The target is a ParB-like nuclease family protein from Actinoplanes.

Target sequence: MTVRRMPLTEVLAAFRPAFGGVTWKRAIPGILADPDSAQVVELLRAELVLHGGFAEPILVDPGAREILDGMHRIAAAVLTEHDALDLTDTEADLPEKRLVLATLGVAAMSSGAVDRLARALRSFPLAGGWTTCGMLFPGDDQVSGWWRCPPGQDTTLGAELVVRATRAGVPVSLISITGVDEPDEPE

Starting nanobody, numbered sequentially along the chain: QVQLVESGGGLVQPGGSLRLSCAASGFTISDYRMTWVRQAPGKGPEWIAVIYDDGSTDRTDSTKGRFTISRDNAKNTLYLQMTSLKPEDTALYYCAKSEGGRYDYFVFYRGPGTQVTVSS

Modelled complex:
């Protein structure tokens, strides 16, 4: 068991931000300067207020003293002045989420529709955790994207994409959901 | 402010080669994971290759030894060298800035893409 709870101030002192060569003073404003990242951070702040913590530990490399995964969650914790975070140095301690390609049919495609879909579908809760999409890839009459999907939630993800797109004023149909092979660790 | 602009696409015969470029501005590419992604007509996006901040790379099996990602940090430019091109490589190619791992949230910027068409 490598999951442990660490005070936020101690996390910031013990570990460098992901990508090395930057300080926390620079990294957090950099995350917030990107509107999509700022929206994700705001959703994560709401999760902290509601639940008092995150469902998933932050992934660290203690030897390199680096954050490997969890930069947006750390930013949310800093902005909320949250007291402590759960950390792990072991990927097996993280909930398994599969990268899933979903394709949605969009009858009235436009750049405005894609923008509304990107905001509406970027990140939302499912059973077992949050799902997130980095970006949408528009086609002629469809959009595709990659979502991190909690185990067993493909059908629920599809239904939520349709509901949320409708709420955003861009009705869609679900064309497909398929699992995606991801790159291995660096050679 | 962040901007990515792909170039170097075009029409090429099967077996040909192309080098795609991606000029980045508003950020330093060596600070981030950078990827090439393609989207063929009527299909979803497919990641092709990634270069990490430490310079190590990975690529998908579908391009097995034919495509090479690289960067020139002094020019703030990402490259994709493509060889032995096949008709199934026909797609719109994007370069992209990404952040986080398998278990974190994606922060993602991409350019408008450059079209590669492989046709006899």
């Amino acid at each position: 068991m490598t999951v442990r709870r660490m005070p936020l101030t101690e996390v910031l002192a013990a570990f460098r931000p992901a990508f090395g060569g930057v300080t926390w003073k620079r990294a957090i404003p950099g995350i917030l300067a990107d509107p999509d990242s700022a929206q994700v951070v705001e959703l994560l702040r709401a999760e902290l207020v509601l639940h008092g913590g995150f469902a998933e530990p932050i992934l660290v490399d203690p030897g390199a003293r680096e954050i490997l995964d969890g930069m947006h969650r750390i930013a949310a914790a800093v902005l909320t002045e949250h007291d402590a975070l759960d950390l792990t140095d072991t990927e097996a301690d993280l909930p398994e989420k599969r990268l899933v390609l979903a394709t949605l049919g969009v009858a009235a495609m436009s750049s405005g529709a894609v923008d509304r879909l990107a905001r509406a579908l970027r990140s939302f809760p499912l059973a077992g955790g949050w799902t997130t999409c980095g970006m949408l890839f528009p086609g002629d009459d469809q959009v595709s994207g990659w979502w991190r999907c909690p185990p067993g939630q493909d059908t629920t993800l599809g239904a939520e994409l349709v509901v949320r797109a409708t709420r955003a004023g861009v009705p869609v149909s679900l064309i497909s959901i398929t699992g995606v092979d991801e790159p291995d660790e660096p050679e | 402010q962040v901007q990515l602009v792909e170039s170097g696409g075009g029409l090429v015969q099967p077996g040909g080669s192309l080098r795609l470029s991606c000029a980045a501005s508003g950020f330093t590419i060596s600070d981030y994971r950078m990827t090439w992604v393609r989207q063929a007509p009527g299909k979803g996006p497919e990641w092709i290759a990634v270069i990490y901040d430490d310079g190590s790379t990975d690529r998908t099996d579908s391009t097995k030894g034919r495509f090479t990602i690289s960067r020139d940090n002094a020019k703030n430019t990402l490259y994709l060298q493509m060889t032995s091109l096949k008709p199934e490589d026909t797609a719109l190619y994007y370069c992209a800035k990404s952040e986080g791992g398998r278990y974190d949230y994606f922060v993602f910027y991409r350019g408008p893409g450059t079209q590669v068409t492989v046709s006899s």

All structures and effects described here are model predictions, untested by experiment.

Trial 1 makes Y52W and F106W in the binder, and predicted binding is much stronger. In CDR2, Tyr52 lay against the target's Pro186, and the larger Trp52 also reaches Glu185. In CDR3, Phe106 only grazed the target, whereas Trp106 rests against its Leu99, Thr132 and Arg148. The binder's Asp31 also gains contact with the target's Gly21, a backbone hydrogen bond to Gly20 and a salt bridge to Arg26. Both indoles plausibly cover more surface, though their contributions cannot be separated here. This design becomes the incumbent.

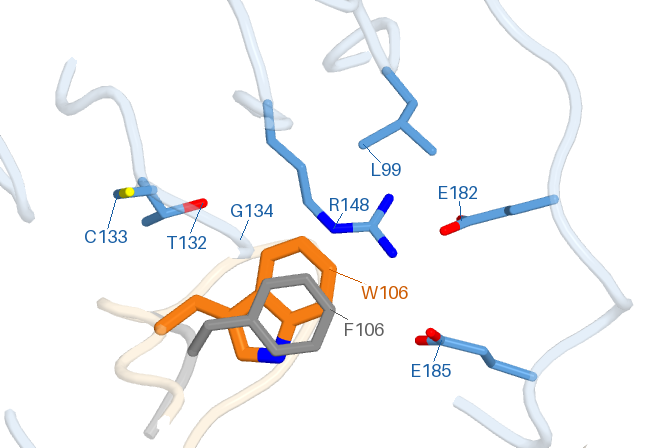
F106W, with the old side chain gray, the new one orange and target residues, including Leu99, Thr132 and Arg148, blue. These views use one predicted model apiece and draw its polar contacts as dashes; the text goes by what most predictions agree on, which may be fewer bonds.

Trial 2, T28Q with D31S in CDR1, is predicted to diminish binding. Thr28 had marginal contact with the target's Arg26, and Gln28 finds no lasting partner. Ser31 gives up the aspartate's hold on the target's Gly20, Gly21 and Arg26 and merely brushes Phe19. Losing the salt bridge is a plausible cost, and neither mutation is kept.

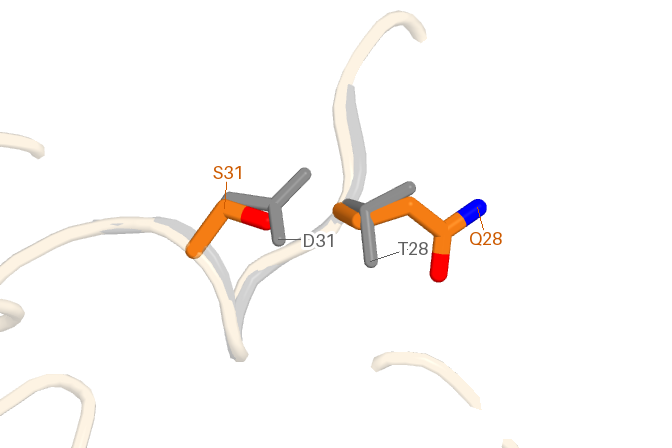
D31S and T28Q, with the old binder laid onto the new pose and no target residue close enough to draw.

Trial 3 combines R33Y and G101K, giving a much poorer predicted binder. Arg33 had no stable contact, and Tyr33 only skims the target's Glu185. Lys101, like the glycine before it, hardly meets the target's Asp69. The new side chains thus add little, while the binder's Asp31 loses the target's Gly20 and Gly21. The incumbent stays.

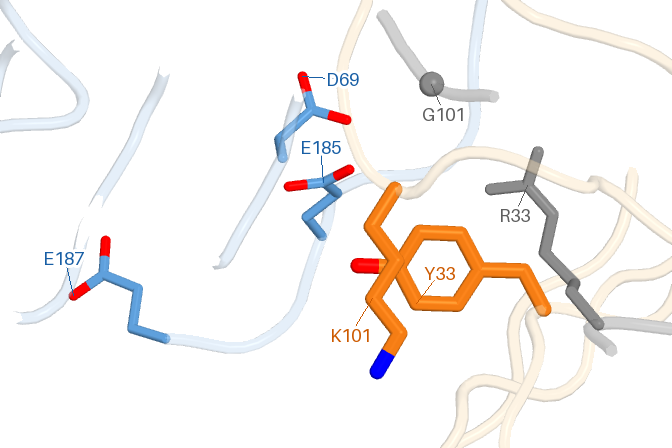
G101K and R33Y beside the target's Asp69, Glu185 and Glu187.

Trial 4 introduces R33G and Y105W, and predicted binding is sharply reduced. The binder's Tyr105 sat against the target's Val40, Leu44 and Trp130, hydrogen bonding to Trp130 and, through its backbone, to His72. The variant cannot be placed reliably on the target, so its contacts offer no explanation. It is dropped.

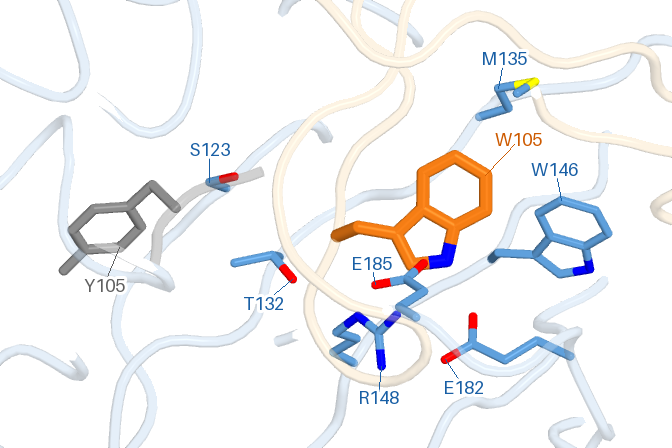
Y105W, with the variant laid onto the earlier design's pose, near target residues including Thr132, Met135 and Trp146.

Trial 5, W106F with V107F in CDR3, is expected to hurt. Phe106 keeps the target's Leu99 and adds a backbone hydrogen bond to Gly134, but lets go of Thr132 and Arg148. Phe107 settles against the target's Val40, His72, Arg122 and Gly134, where valine made only glancing contacts. These gains may be outweighed by the smaller ring at 106 or by the binder's Asp31 leaving the target's Gly20 and Gly21. The incumbent is retained.

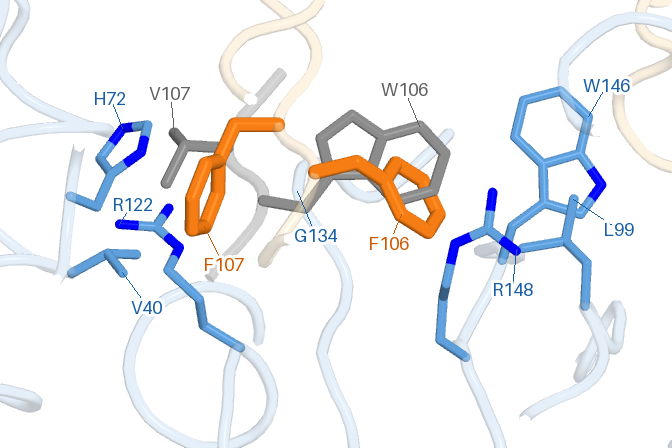
W106F and V107F among target residues including Val40, His72, Leu99 and Gly134.

Trial 6 makes D58S and D104S, and predicted binding is improved. In CDR2, Asp58 scarcely reached the target, while Ser58 hydrogen bonds to the backbone of its Asp184. In CDR3, Asp104 bonded to the backbone of the target's Met71 and His72 and formed a salt bridge with Arg73, but sat close to the like-charged Asp69. Ser104 trades these for a side-chain hydrogen bond to Asp69. The binder's Lys97 also gains a salt bridge to the target's Asp34. Removing negative charge near acidic target residues may help at either site, and both serines carry forward.

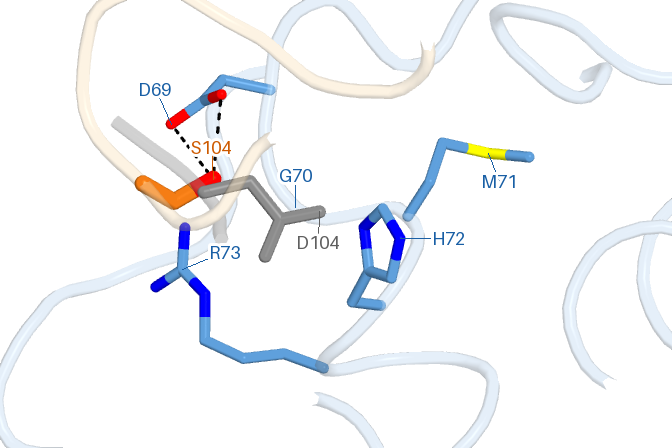
D104S beside the target's stretch from Asp69 to Arg73.

Trial 7 pairs G101K with F108Y, and predicted binding is weaker. Lys101 again finds little, just brushing the target's Leu68. Phe108 lay against the target's Gly134, Met135 and Trp146, of which Tyr108 keeps only Met135, perhaps because a hydroxyl suits this largely nonpolar patch poorly. The binder's Asp31 also loses the target's Gly20 and Gly21. Both mutations are discarded.

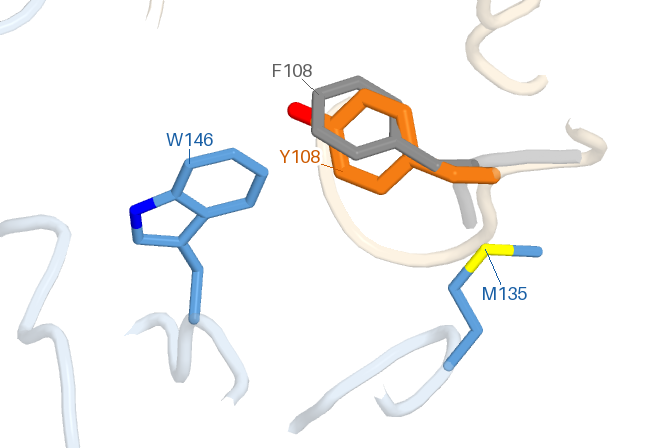
F108Y near the target's Met135 and Trp146, with the old binder laid onto the new pose.

Trial 8, S58T alone, is predicted to boost binding. Thr58 preserves the hydrogen bond to the backbone of the target's Asp184 and adds contact with Pro183, suggesting that its extra methyl group suits the proline ring. CDR3 contacts change too: the binder's Glu99, Val107 and Phe108 gain the target's His72, Trp146 and Asp36, respectively, while the binder's Tyr105 and Trp106 are left without stable partners. Thr58 joins the incumbent.

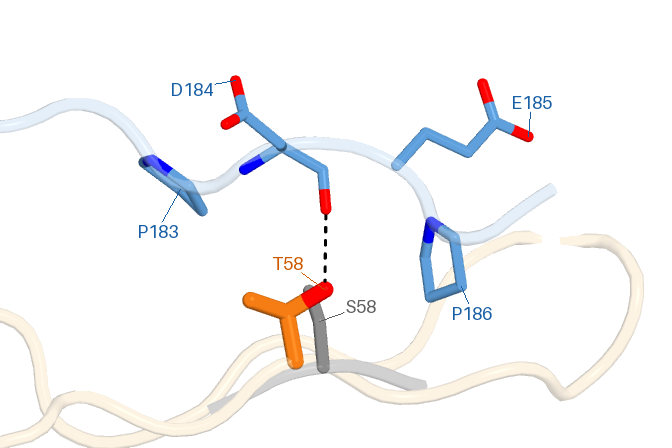
S58T alongside the target's Pro183, Asp184, Glu185 and Pro186.

Trial 9 makes W52N, and predicted binding is far weaker. Trp52 covered the target's Glu185 and Pro186, whereas the small, polar asparagine holds nothing consistently. The binder's Ser56 also loses the target's Pro186. As a lone mutation, this suggests that the target's C-terminal tail needs a broad surface to lie against. Trp52 stays.

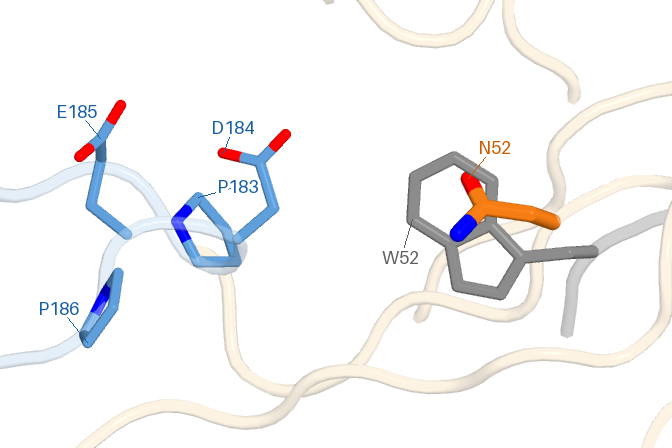
W52N next to the target's Pro183 through Pro186.

Trial 10, V50W in CDR2, is expected to hurt greatly. Valine already meets the target's Pro183, and tryptophan reaches no new partner. Meanwhile, the binder's Val107 and Phe108 lose the target's Trp146 and Asp36. The bulk may disturb the surrounding fit, although the contacts do not fully explain so large a drop. Val50 is kept.

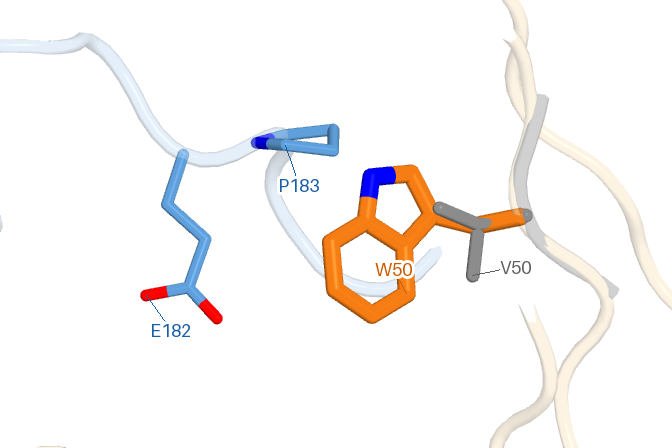
V50W near the target's Glu182 and Pro183, with the old binder laid onto the new pose.

Trial 11 brings D31N and W106Y, and predicted binding is greatly reduced. Asn31 resembles aspartate in shape but lacks its charge, and it retains none of the contacts with the target's Gly20, Gly21 and Arg26. Tyr106 only grazes the target's Gly134, replacing a tryptophan with no persistent contact. The lost charge is a reasonable suspect, but either mutation could be responsible. The incumbent stands.

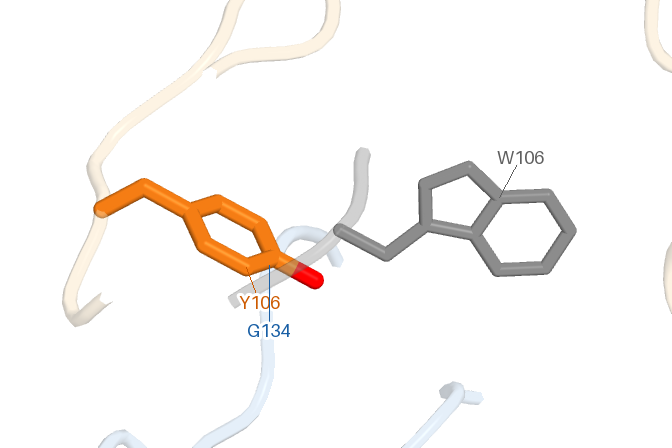
W106Y near the target's Gly134, with the old binder laid onto the new pose.

Trial 12, T58S with S104D, yields a poorer predicted binder. Ser58 loses the threonine's hold on the target's Pro183 and Asp184. Asp104 recovers its bonds to the target's backbone and its salt bridge with Arg73, but again puts negative charge beside the target's Asp69. Trial 8 already favors threonine over serine, so the aspartate's share is uncertain. Neither mutation carries forward.

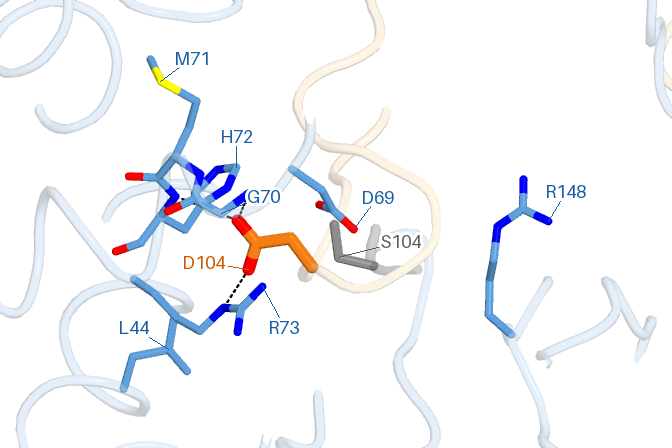
S104D among target residues including Asp69, Gly70, His72 and Arg73.

Trial 13 combines W52Y with S104D and is predicted to diminish binding markedly. Tyr52 touches the target's Glu185 and hydrogen bonds to the backbone of Asp184, but lacks the tryptophan's contact with Pro186. Asp104 behaves as in trial 12, and the binder's Asp31 loses the target's Gly20 and Gly21. The result fits a preference for the larger ring at 52 without isolating it. The incumbent remains.

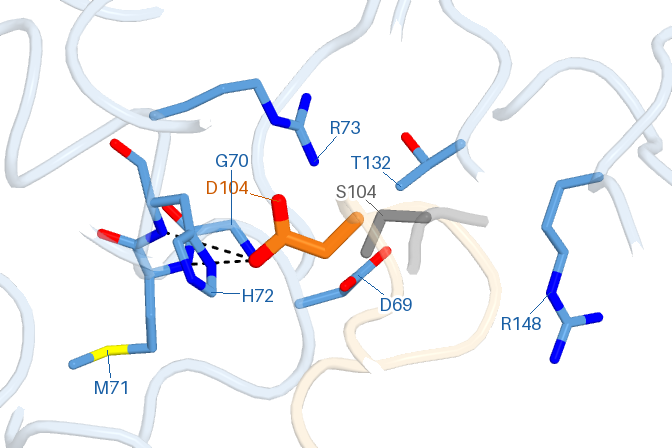
S104D with the target's Asp69 through Arg73, Thr132 and Arg148.

Trial 14 makes W106K, and predicted binding is much weaker. Although Trp106 has no stable contact in the incumbent, replacing it shifts the pose. Lys106 forms a salt bridge with the target's Asp69 but approaches its positively charged Arg148, and the binder's Asp31 parts from the target's Gly20 and Gly21. Repulsion may contribute, or the tryptophan may support the shape of CDR3. Trp106 is retained.

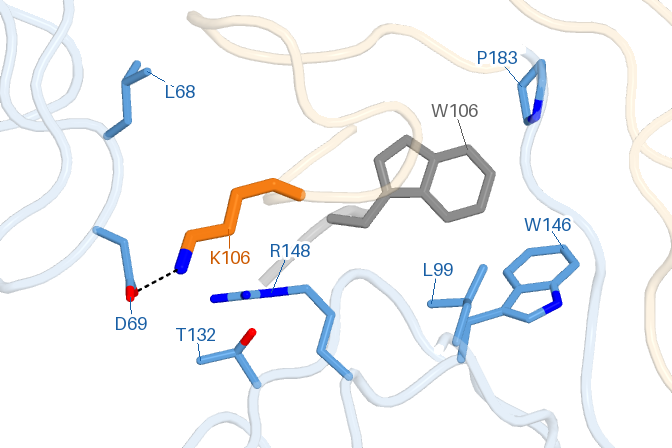
W106K among target residues including Asp69, Leu99, Trp146 and Arg148.

Trial 15, D31W with Y105T, leaves predicted binding reduced. Trp31 leans on the target's Phe19 and Val22 in place of the aspartate's contacts with Gly20, Gly21 and Arg26. Neither Tyr105 nor Thr105 engages the target consistently. Nonpolar contact at 31 may be an inadequate substitute for polar bonds, though an indirect effect at 105 is possible. The pair is set aside.

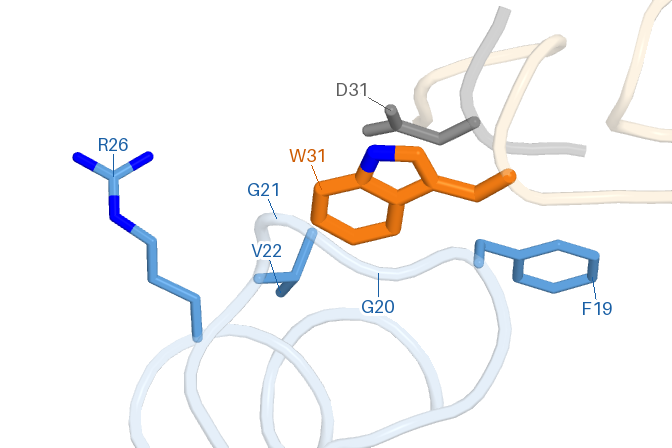
D31W beside the target's Phe19, Gly20, Gly21, Val22 and Arg26.

Trial 16 makes S104A and F108L, and predicted binding is essentially unchanged. Ala104 exchanges the serine's hydrogen bond to the target's Asp69 for contact and a backbone hydrogen bond with Thr132. Leu108 only skims the target, where Phe108 met its Asp36, Ser37, Val40, His72 and Gly134. The binder's Asp31 again loses the target's Gly20 and Gly21, but new contacts from the binder's Pro45, Tyr105 and Arg110 may compensate. The incumbent is kept.

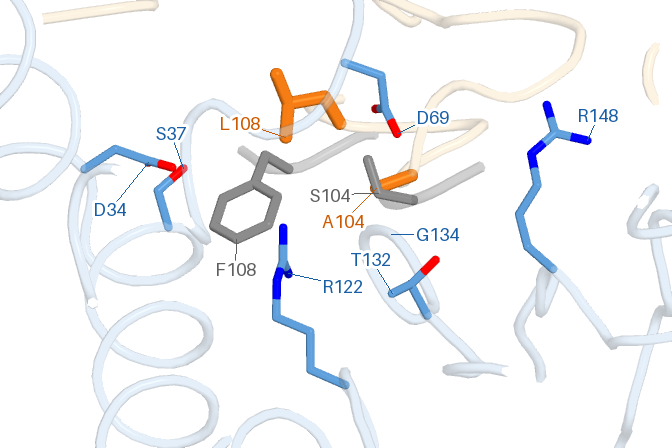
F108L and S104A among target residues including Ser37, Asp69, Arg122 and Thr132.

The best design is that of trial 8, carrying Y52W, D58T, D104S and F106W. It is a far better predicted binder than the start, with a confidently modelled interface.

Final sequence: QVQLVESGGGLVQPGGSLRLSCAASGFTISDYRMTWVRQAPGKGPEWIAVIWDDGSTTRTDSTKGRFTISRDNAKNTLYLQMTSLKPEDTALYYCAKSEGGRYSYWVFYRGPGTQVTVSS

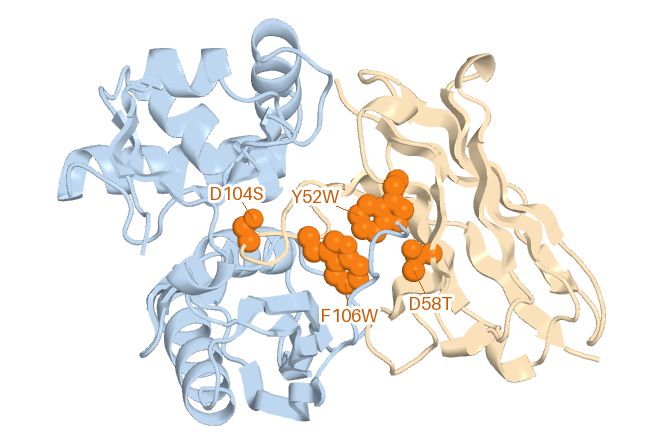
The whole final complex, with the target pale blue, the binder pale orange and side chains that differ from the start as orange spheres.

The predictions favor a binder that supports the target's tail from Pro183 to Pro186 with a broad tryptophan at 52, a compact valine at 50 and a threonine at 58, which offers both a hydrogen bond and a methyl group. In CDR3 they favor tryptophan at 106, even without lasting target contact. With less certainty, because the evidence comes from paired mutations, they favor aspartate at 31, facing the target's Arg26, and a small, neutral residue at 104, near the target's Asp69.

The binder's framework residues Val37, Pro45 and Tyr94 cover the target's nonpolar patch around Phe137, and the binder's Lys97 and Arg102 pair with the target's Asp34 and Glu91, though no trial varies them. The binder's Phe108 makes broad contact, yet leucine is tolerated there alongside Ala104.

The changes to avoid in the binder are a small polar residue at 52, a bulky ring at 50, lysine at 106 and, more tentatively, lysine at 101, loss of the charge at 31 or a return to aspartate at 104.